Side-chain substitutions in a minibinder against a Bacillaceae N-acetyltransferase

The target was an N-acetyltransferase from Bacillaceae, possibly one domain of the protein: MGGKCVSVFKNNEKYTIRTGKVEDAEAVLEIQKSVIAEGDYLISVSEEFIQTLEQQREWIQGLLENRIETLIVAEINGEVVGWIVFLSQYRKRLSHTGSFGMMISKRYRGMGIGKMLIRALLDWAEKNPLIEKVCLGVFSTNHRAISLYKSMGFVEEGRKIKEIKINENEYVDDILMYKFVNKN

The starting binder had 66 residues: LSFFLLLALFGRFLDNFIMTQWFRGTIRLLKKQLKNSSDPKERKEILKELNETQRAYEEFKARSFF

Modelled complex:
């Protein structure tokens, strides 16, 4: 699918939402490392993430070559500050579906960037004749994310009870949410 | 494997995303290295690692949907 670029002026800054490029690999990787190091909604610790820059470049190139997957990035004044990726199912009977993951650099959260990234992904999916259902998983304790997804039309379709063990005395559920995309 | 991780502030693939990212990046890189190598010994080593990694990826996919 071809590139798409949308720019918005907000609070005297230029926000750009666009298709990712292989040249974004370093920025995407650094955001991943930073978010993983926070550890708040992740199972693993930062030393368990050992992706090299060249592996990242190849991963992004593979996404861009795949008709049912994509990477979309958010820039503020030319700096990549967040991204969303959509991975589809490789099995033929499941390939009309996919799930997304999203990361935003900490200092840029709470500025509506997540909503912009999800909107751009949904627009891409609506224009893609092969994609019908967009899914995600979210920790039951991530109330802010759940509220955002609901406000954008996502609906809970399942829940994996106590799927994540935070520590000896604390478990969280993995909530499965979805949205069917409109085709016109 | 200790580098298999989970992801995300605003939504995530459970523990599968990081492993999928690593496998797909690694397999593509090995294929590129194989394409660019002309030394028979080097090519044999790359092909062995590629085959092992592809097999591990197929096993990961078979187990990780739960």
């Amino acid at each position: 699918m071809g590139g798409k670029c949308v720019s918005v002026f907000k609070n005297n800054e230029k926000y750009t939402i666009r298709t990712g490029k292989v040249e974004d690999a370093e920025a995407v990787l650094e955001i991943q490392k930073s978010v993983i190091a926070e550890g708040d909604y992740l199972i693993s610790v930062s030393e368990e993430f050992i992706q090299t820059l060249e592996q990242q470049r190849e991963w992004i190139q593979g996404l861009l070559e795949n008709r049912i997957e994509t990477l979309i990035v958010a820039e503020i004044n030319g700096e990549v500050v967040g991204w969303i990726v959509f991975l589809s199912q490789y099995r033929k009977r499941l390939s009309h579906t996919g799930s997304f993951g999203m990361m935003i650099s900490k200092r840029y959260r709470g500025m509506g960037i997540g909503k912009m990234l999800i909107r751009a992904l949904l627009d891409w999916a609506e224009k893609n004749p092969l994609i019908e259902k967009v899914c995600l998983g979210v920790f039951s304790t991530n109330h802010r994310a759940i509220s955002l997804y609901k406000s954008m039309g996502f609906v809970e379709e399942g829940r994996k009870i106590k799927e994540i063990k935070i520590n000896e005395n604390e478990y969280v559920d993995d909530i499965l949410m979805y949205k069917f995309v409109n085709k016109n | 494997l200790s580098f298999f991780l989970l992801l995300a502030l605003f939504g995530r693939f459970l523990d599968n995303f990081i492993m999928t990212q690593w496998f797909r990046g690694t397999i593509r890189l090995l294929k590129k290295q194989l394409k660019n190598s002309s030394d028979p010994k080097e090519r044999k080593e790359i092909l062995k690692e590629l085959n092992e990694t592809q097999r591990a990826y197929e096993e990961f996919k078979a187990r990780s949907f739960f």

All structures and effects on binding described here were computed predictions, not measurements.

The first candidate, K61Q, left predicted binding unchanged. In the binder's third helix, glutamine lay against target Y90 as lysine had, suggesting that this contact needed no positive charge. The starting design remained the parent sequence.

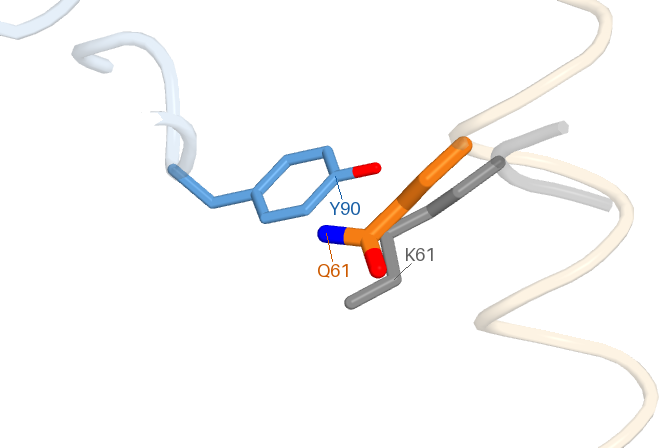
K61Q beside target Y90, with the old side chain in gray, the new one in orange and the target in blue. Only one of the repeated predictions is pictured each time, with dashes for its possible hydrogen bonds; the discussion ignores those that don't recur across predictions.

With Q21G, in the second helix, predicted binding was about the same. Glutamine had hydrogen-bonded to target Q32 and Q56 and rested against Q51 and W59; glycine offered only a backbone hydrogen bond to Q51. The binder shifted, and new contacts, including those of its F13 with target L136 and G137, may have compensated. The substitution was not kept.

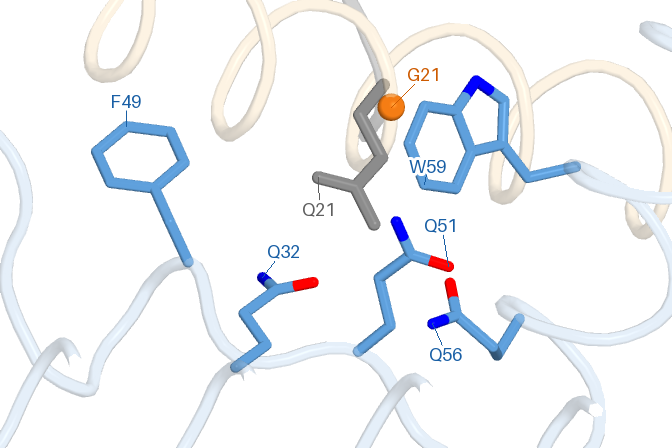
Q21G among target Q32, Q51, Q56 and W59.

L6V/A8M/G25M sharply reduced predicted binding and was discarded. Binder L6 had grazed target I36 and L42, while binder A8 had no steady partner. Binder G25 lay close to target Q55, E58 and W59, where methionine may not have fitted, but the candidate had no reliable pose in which to check this.

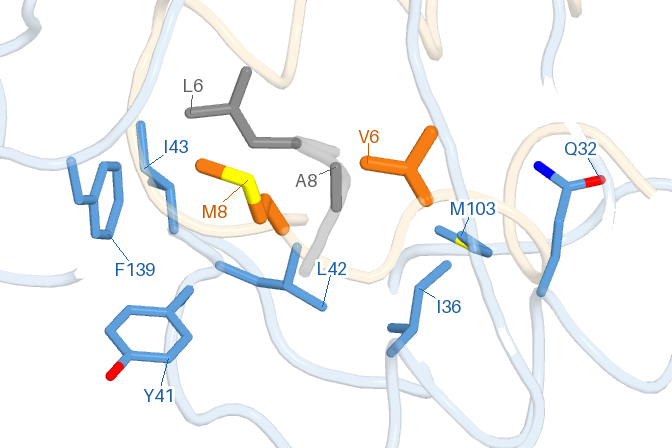
L6V and A8M superimposed on the parent's pose, near target I36, L42 and I43.

Predicted binding also fell steeply with L6I/Q21E/R28V, which could not be placed with confidence. Binder R28 had formed salt bridges with target E58 and E65, which valine cannot do, and Q21E added a negative charge near target W59. Either could have been costly, although neither was separated from the conservative change at position 6.

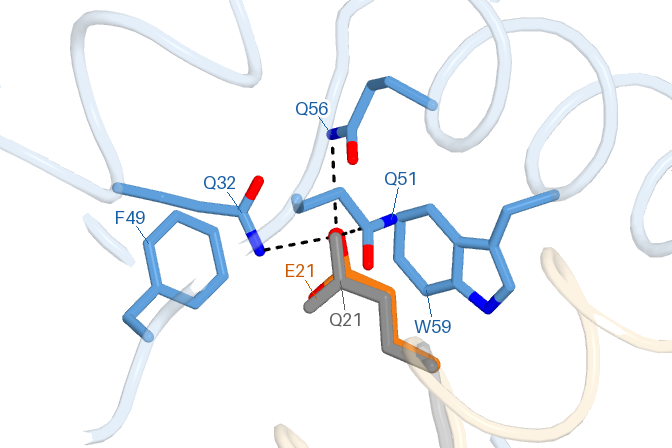
Q21E with target Q32, Q51, Q56 and W59.

S2N/F10W/I18V made no appreciable difference to predicted binding and was not retained. Tryptophan lost the contact of binder F10 with target M102, valine at 18 still met target F49, and position 2 remained unengaged. The F10 contact therefore appeared dispensable.

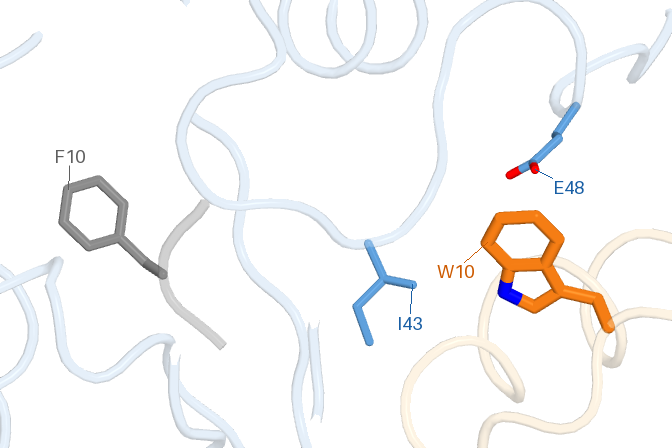
F10W near target I43 and E48, with the old binder superimposed on the new pose.

F13W, in the second helix, improved predicted binding. Local contacts did not explain this: phenylalanine had packed against target F100, whereas tryptophan only brushed S99. The larger ring may have acted by repositioning the binder, whose R12 gained a salt bridge with target E163 and whose M19 reached target F49. This candidate became the parent sequence.

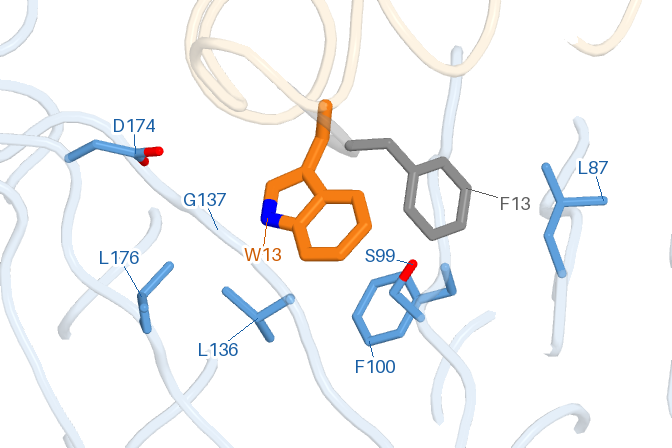
F13W among target S99, F100, L136 and G137.

For L6A/R24E/G25K, predicted binding was greatly reduced, and no dependable pose emerged. Binder L6 had no steady contact in the parent, but R24 lay against target W59 and paired with E69. Reversing its charge could have repelled E69, while lysine at 25 could have crowded the neighbouring target helix. The parent sequence stood.

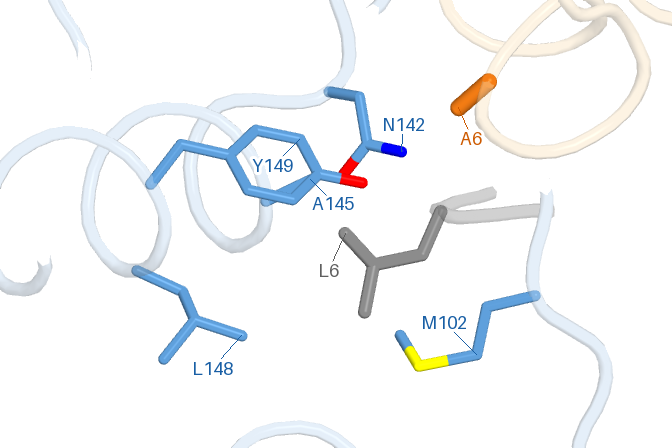
L6A superimposed on the parent's pose, with target M102, A145, L148 and Y149.

S2Q left predicted binding unchanged and was set aside. This loop position lost only a glancing contact with target R144, consistent with a peripheral role.

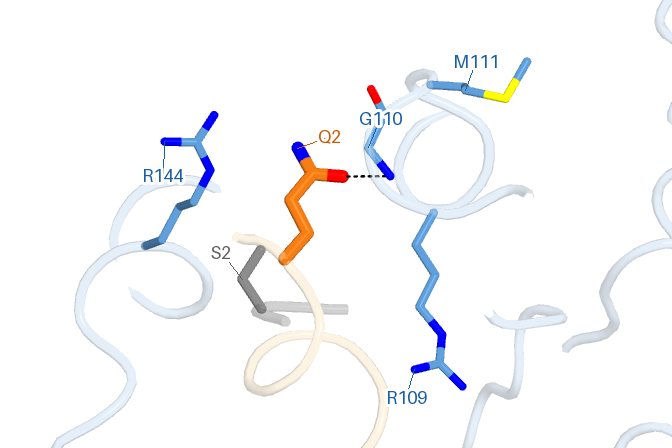
S2Q near target R109 and R144.

F3M/W22Q/R24V reduced predicted binding. Methionine packed against target R109, and glutamine preserved the tryptophan's contacts with target F49 and the E48 backbone. Valine still touched target W59 but gave up the E69 salt bridge. That loss was a plausible cause, though binder M19 and Q21 also slipped off target F49 and Q51, respectively. None of the substitutions was kept.

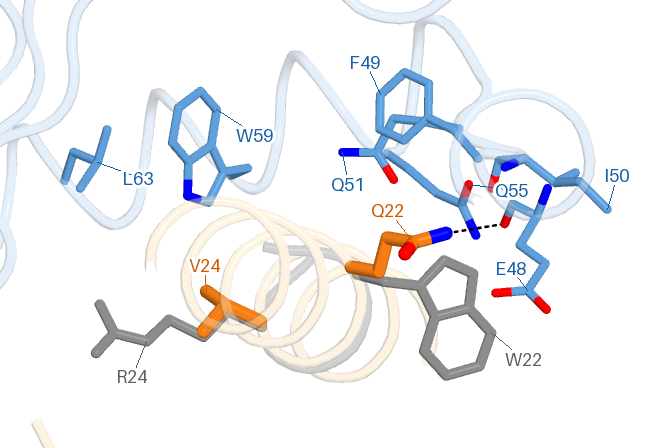
W22Q and R24V with target E48, F49 and W59.

Predicted binding held steady with L7Y, which was not adopted. The first-helix leucine had only skimmed target V35, and tyrosine found no lasting partner. A salt bridge gained between binder K32 and target E54 brought no evident benefit.

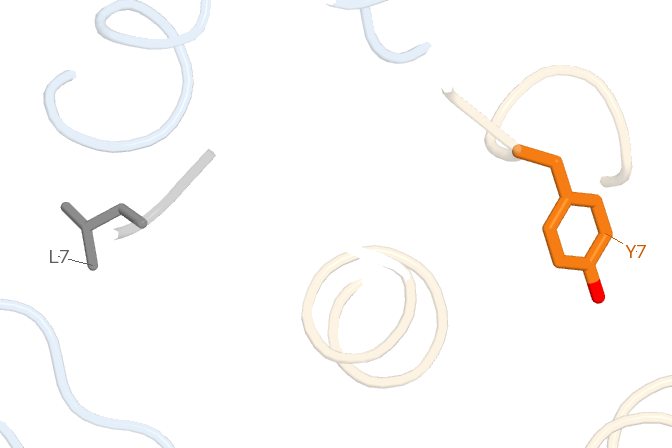
L7Y, with the old binder superimposed on the new pose and no target residue close enough to draw.

L7V/L9K/L14Q likewise left predicted binding unchanged. Binder positions 7 and 9 lost touch with target V35 and F139, and M19 and W22 left target F49. Glutamine at 14 kept contact with target L42 and added packing and a hydrogen bond to the I43 backbone, perhaps offsetting those losses. The parent sequence was retained.

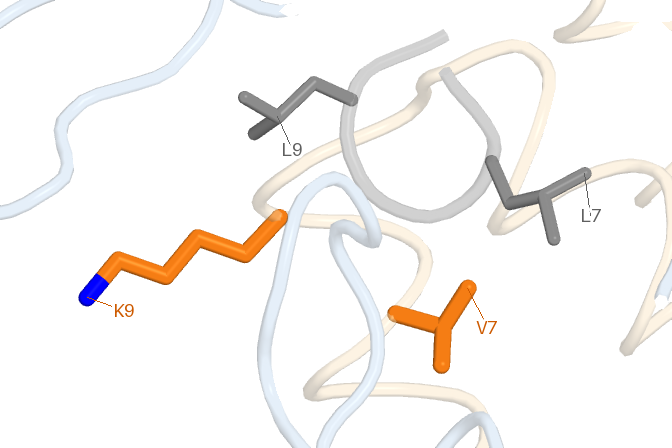
L9K and L7V, with the old binder superimposed on the new pose and no target residue within drawing range.

With R12G/K61R/A62E, predicted binding was improved. Glycine in the binder's loop surrendered the salt bridge to target E163. In the third helix, previously unengaged positions approached the target, with R61 lying against its Y90 and E62 grazing its R91. As the pose shifted, binder L14 met target Y41, and binder D15 hydrogen-bonded to the side chain and backbone of target S44. A more flexible loop may have allowed this fit, but no substitution could be credited alone. All three entered the parent sequence.

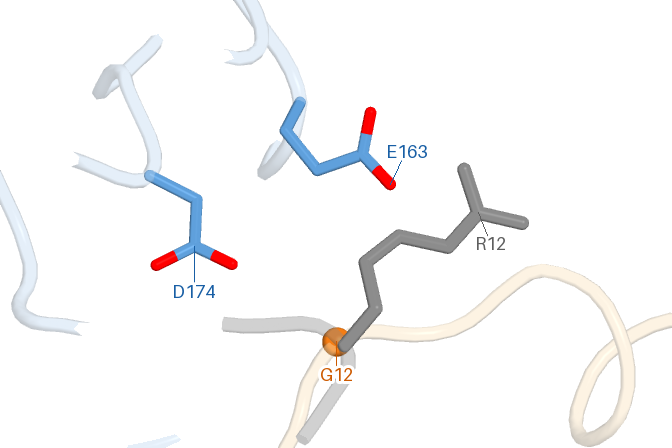
R12G near target E163 and D174.

M19V/Q21M/F66Y lowered predicted binding and was dropped. The shorter valine kept target F49 but lost V45. Methionine at 21 gave up hydrogen bonds to target Q32 and Q56 and reached W83, while the terminal aromatic residue moved from target L87 to L176. Binder W13 also lost its hydrogen bond to target S99 and its packing against F100 and G101.

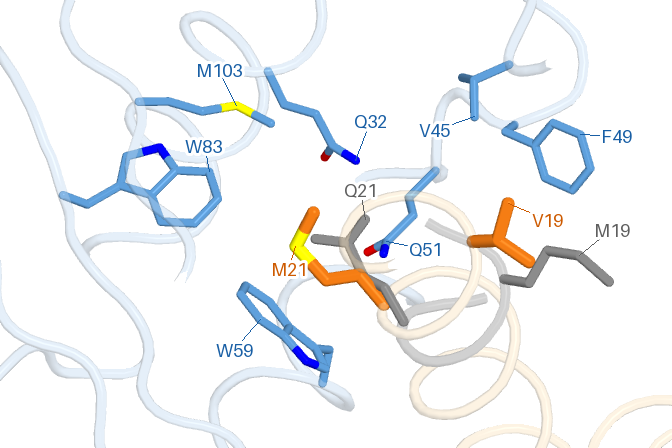
Q21M and M19V with target Q32, V45, F49, W59 and W83.

Q21M alone also reduced predicted binding and was rejected. Methionine again exchanged the glutamine's side-chain hydrogen bonds for packing that extended to target W83, and binder W13 moved from target S99, F100 and G101 to L136 and G137. Because glycine had been tolerated at 21 in an earlier parent, lost hydrogen bonds seemed an incomplete explanation. Accommodating a long hydrophobic side chain may have drawn the binder into a poorer position.

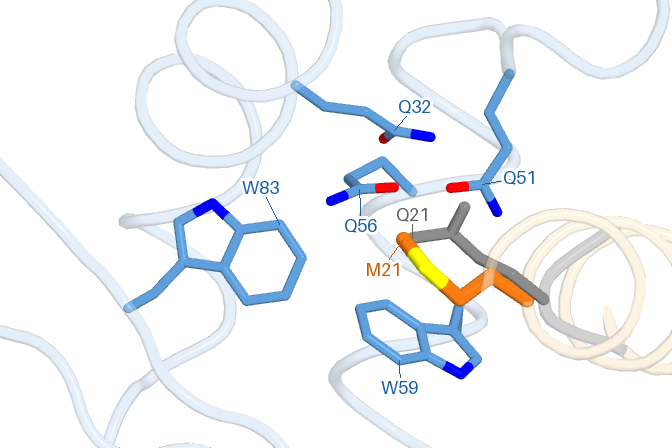
Q21M among target Q32, Q51, Q56, W59 and W83.

Predicted binding was reduced with L6K/M19V/Q21M as well, leaving the parent in place. Position 6 had no steady contact before or after, valine again lost target V45, and methionine at 21 again reached target W83, with binder W13 displaced. The shared Q21M substitution could have accounted for the decline.

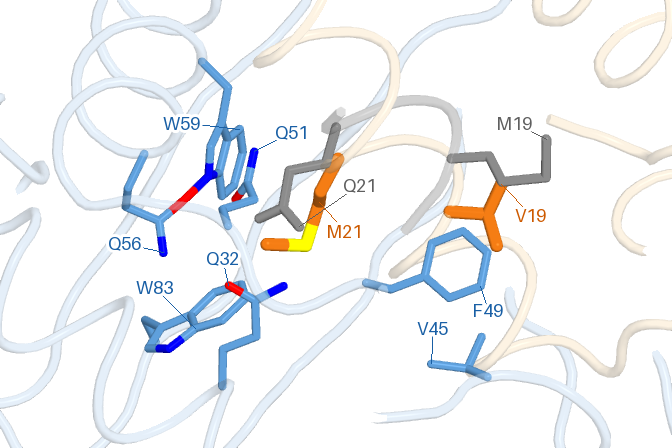
Q21M and M19V beside target V45, F49, Q56 and W83.

G11R had no clear effect on predicted binding and was not carried forward. The loop glycine had lightly touched target E163; arginine brushed both E163 and S44 but formed no salt bridge despite its complementary charge.

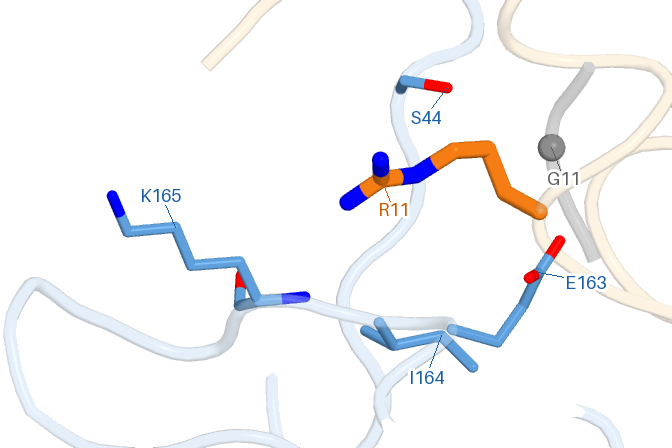
G11R near target S44 and E163.

R24Y greatly reduced predicted binding. Tyrosine stayed against target W59, packed against G62, and hydrogen-bonded to E69 and the G62 backbone, but the E69 salt bridge was gone. The shifted binder also lost the hydrogen bonds from its W13 to target S99 and from its D15 to the target S44 backbone, along with the packing of its L14 against target I43. Added neutral contacts apparently could not replace the charge pair and the fit that accompanied it.

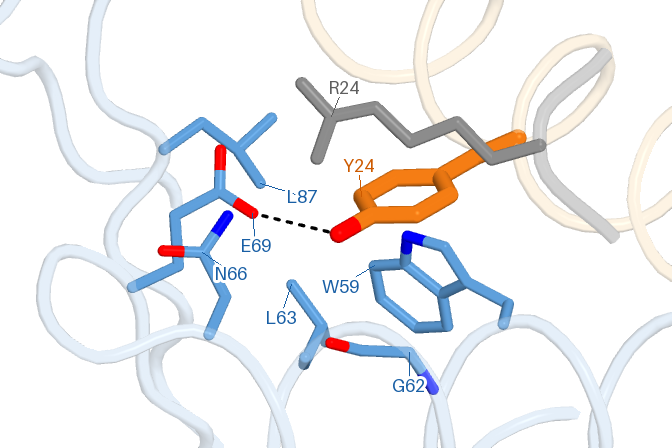
R24Y with target W59, G62 and E69.

The best design overall carried R12G/F13W/K61R/A62E, with improved predicted binding over the start and a confidently modelled interface: LSFFLLLALFGGWLDNFIMTQWFRGTIRLLKKQLKNSSDPKERKEILKELNETQRAYEEFRERSFF

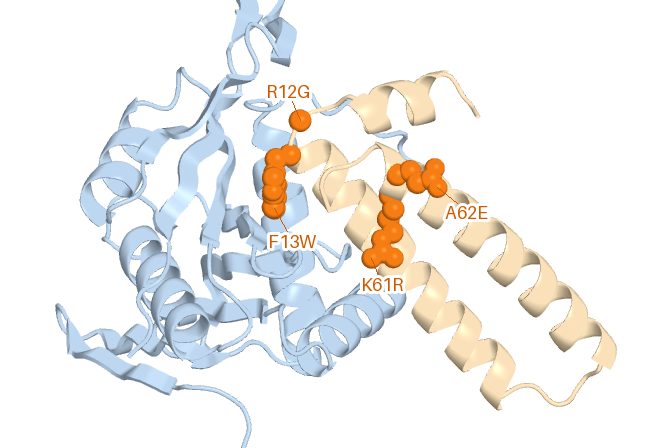
The final complex, with the target in pale blue, the binder in pale orange and side chains that differ from the start as orange spheres.

The predictions favored a binder whose second helix carried the interface. Its early turns suited aromatic and aliphatic side chains: W13 against target S99, F100 and G101; F17 against target W59, W83, V85 and L87; and L14, I18, M19 and W22 along the target loop bearing Y41, I43, V45 and F49. Binder D15 supplied hydrogen bonds to S44 in that loop. Farther along the helix, positive charges matched an acidic surface, with binder R24 facing target E69, R28 facing E58 and E65, and K32 facing E54 and E58. Single substitutions supported tryptophan at 13 and arginine at 24, whereas G12, R61 and E62 were favored only as a set.

The predictions argued against replacing R24 or putting methionine at 21, where glutamine suited the polar surroundings. Less certainly, because these changes came in combinations, they disfavored removing R28 or placing a large side chain at 25. The first helix tolerated several substitutions but offered no predicted gain.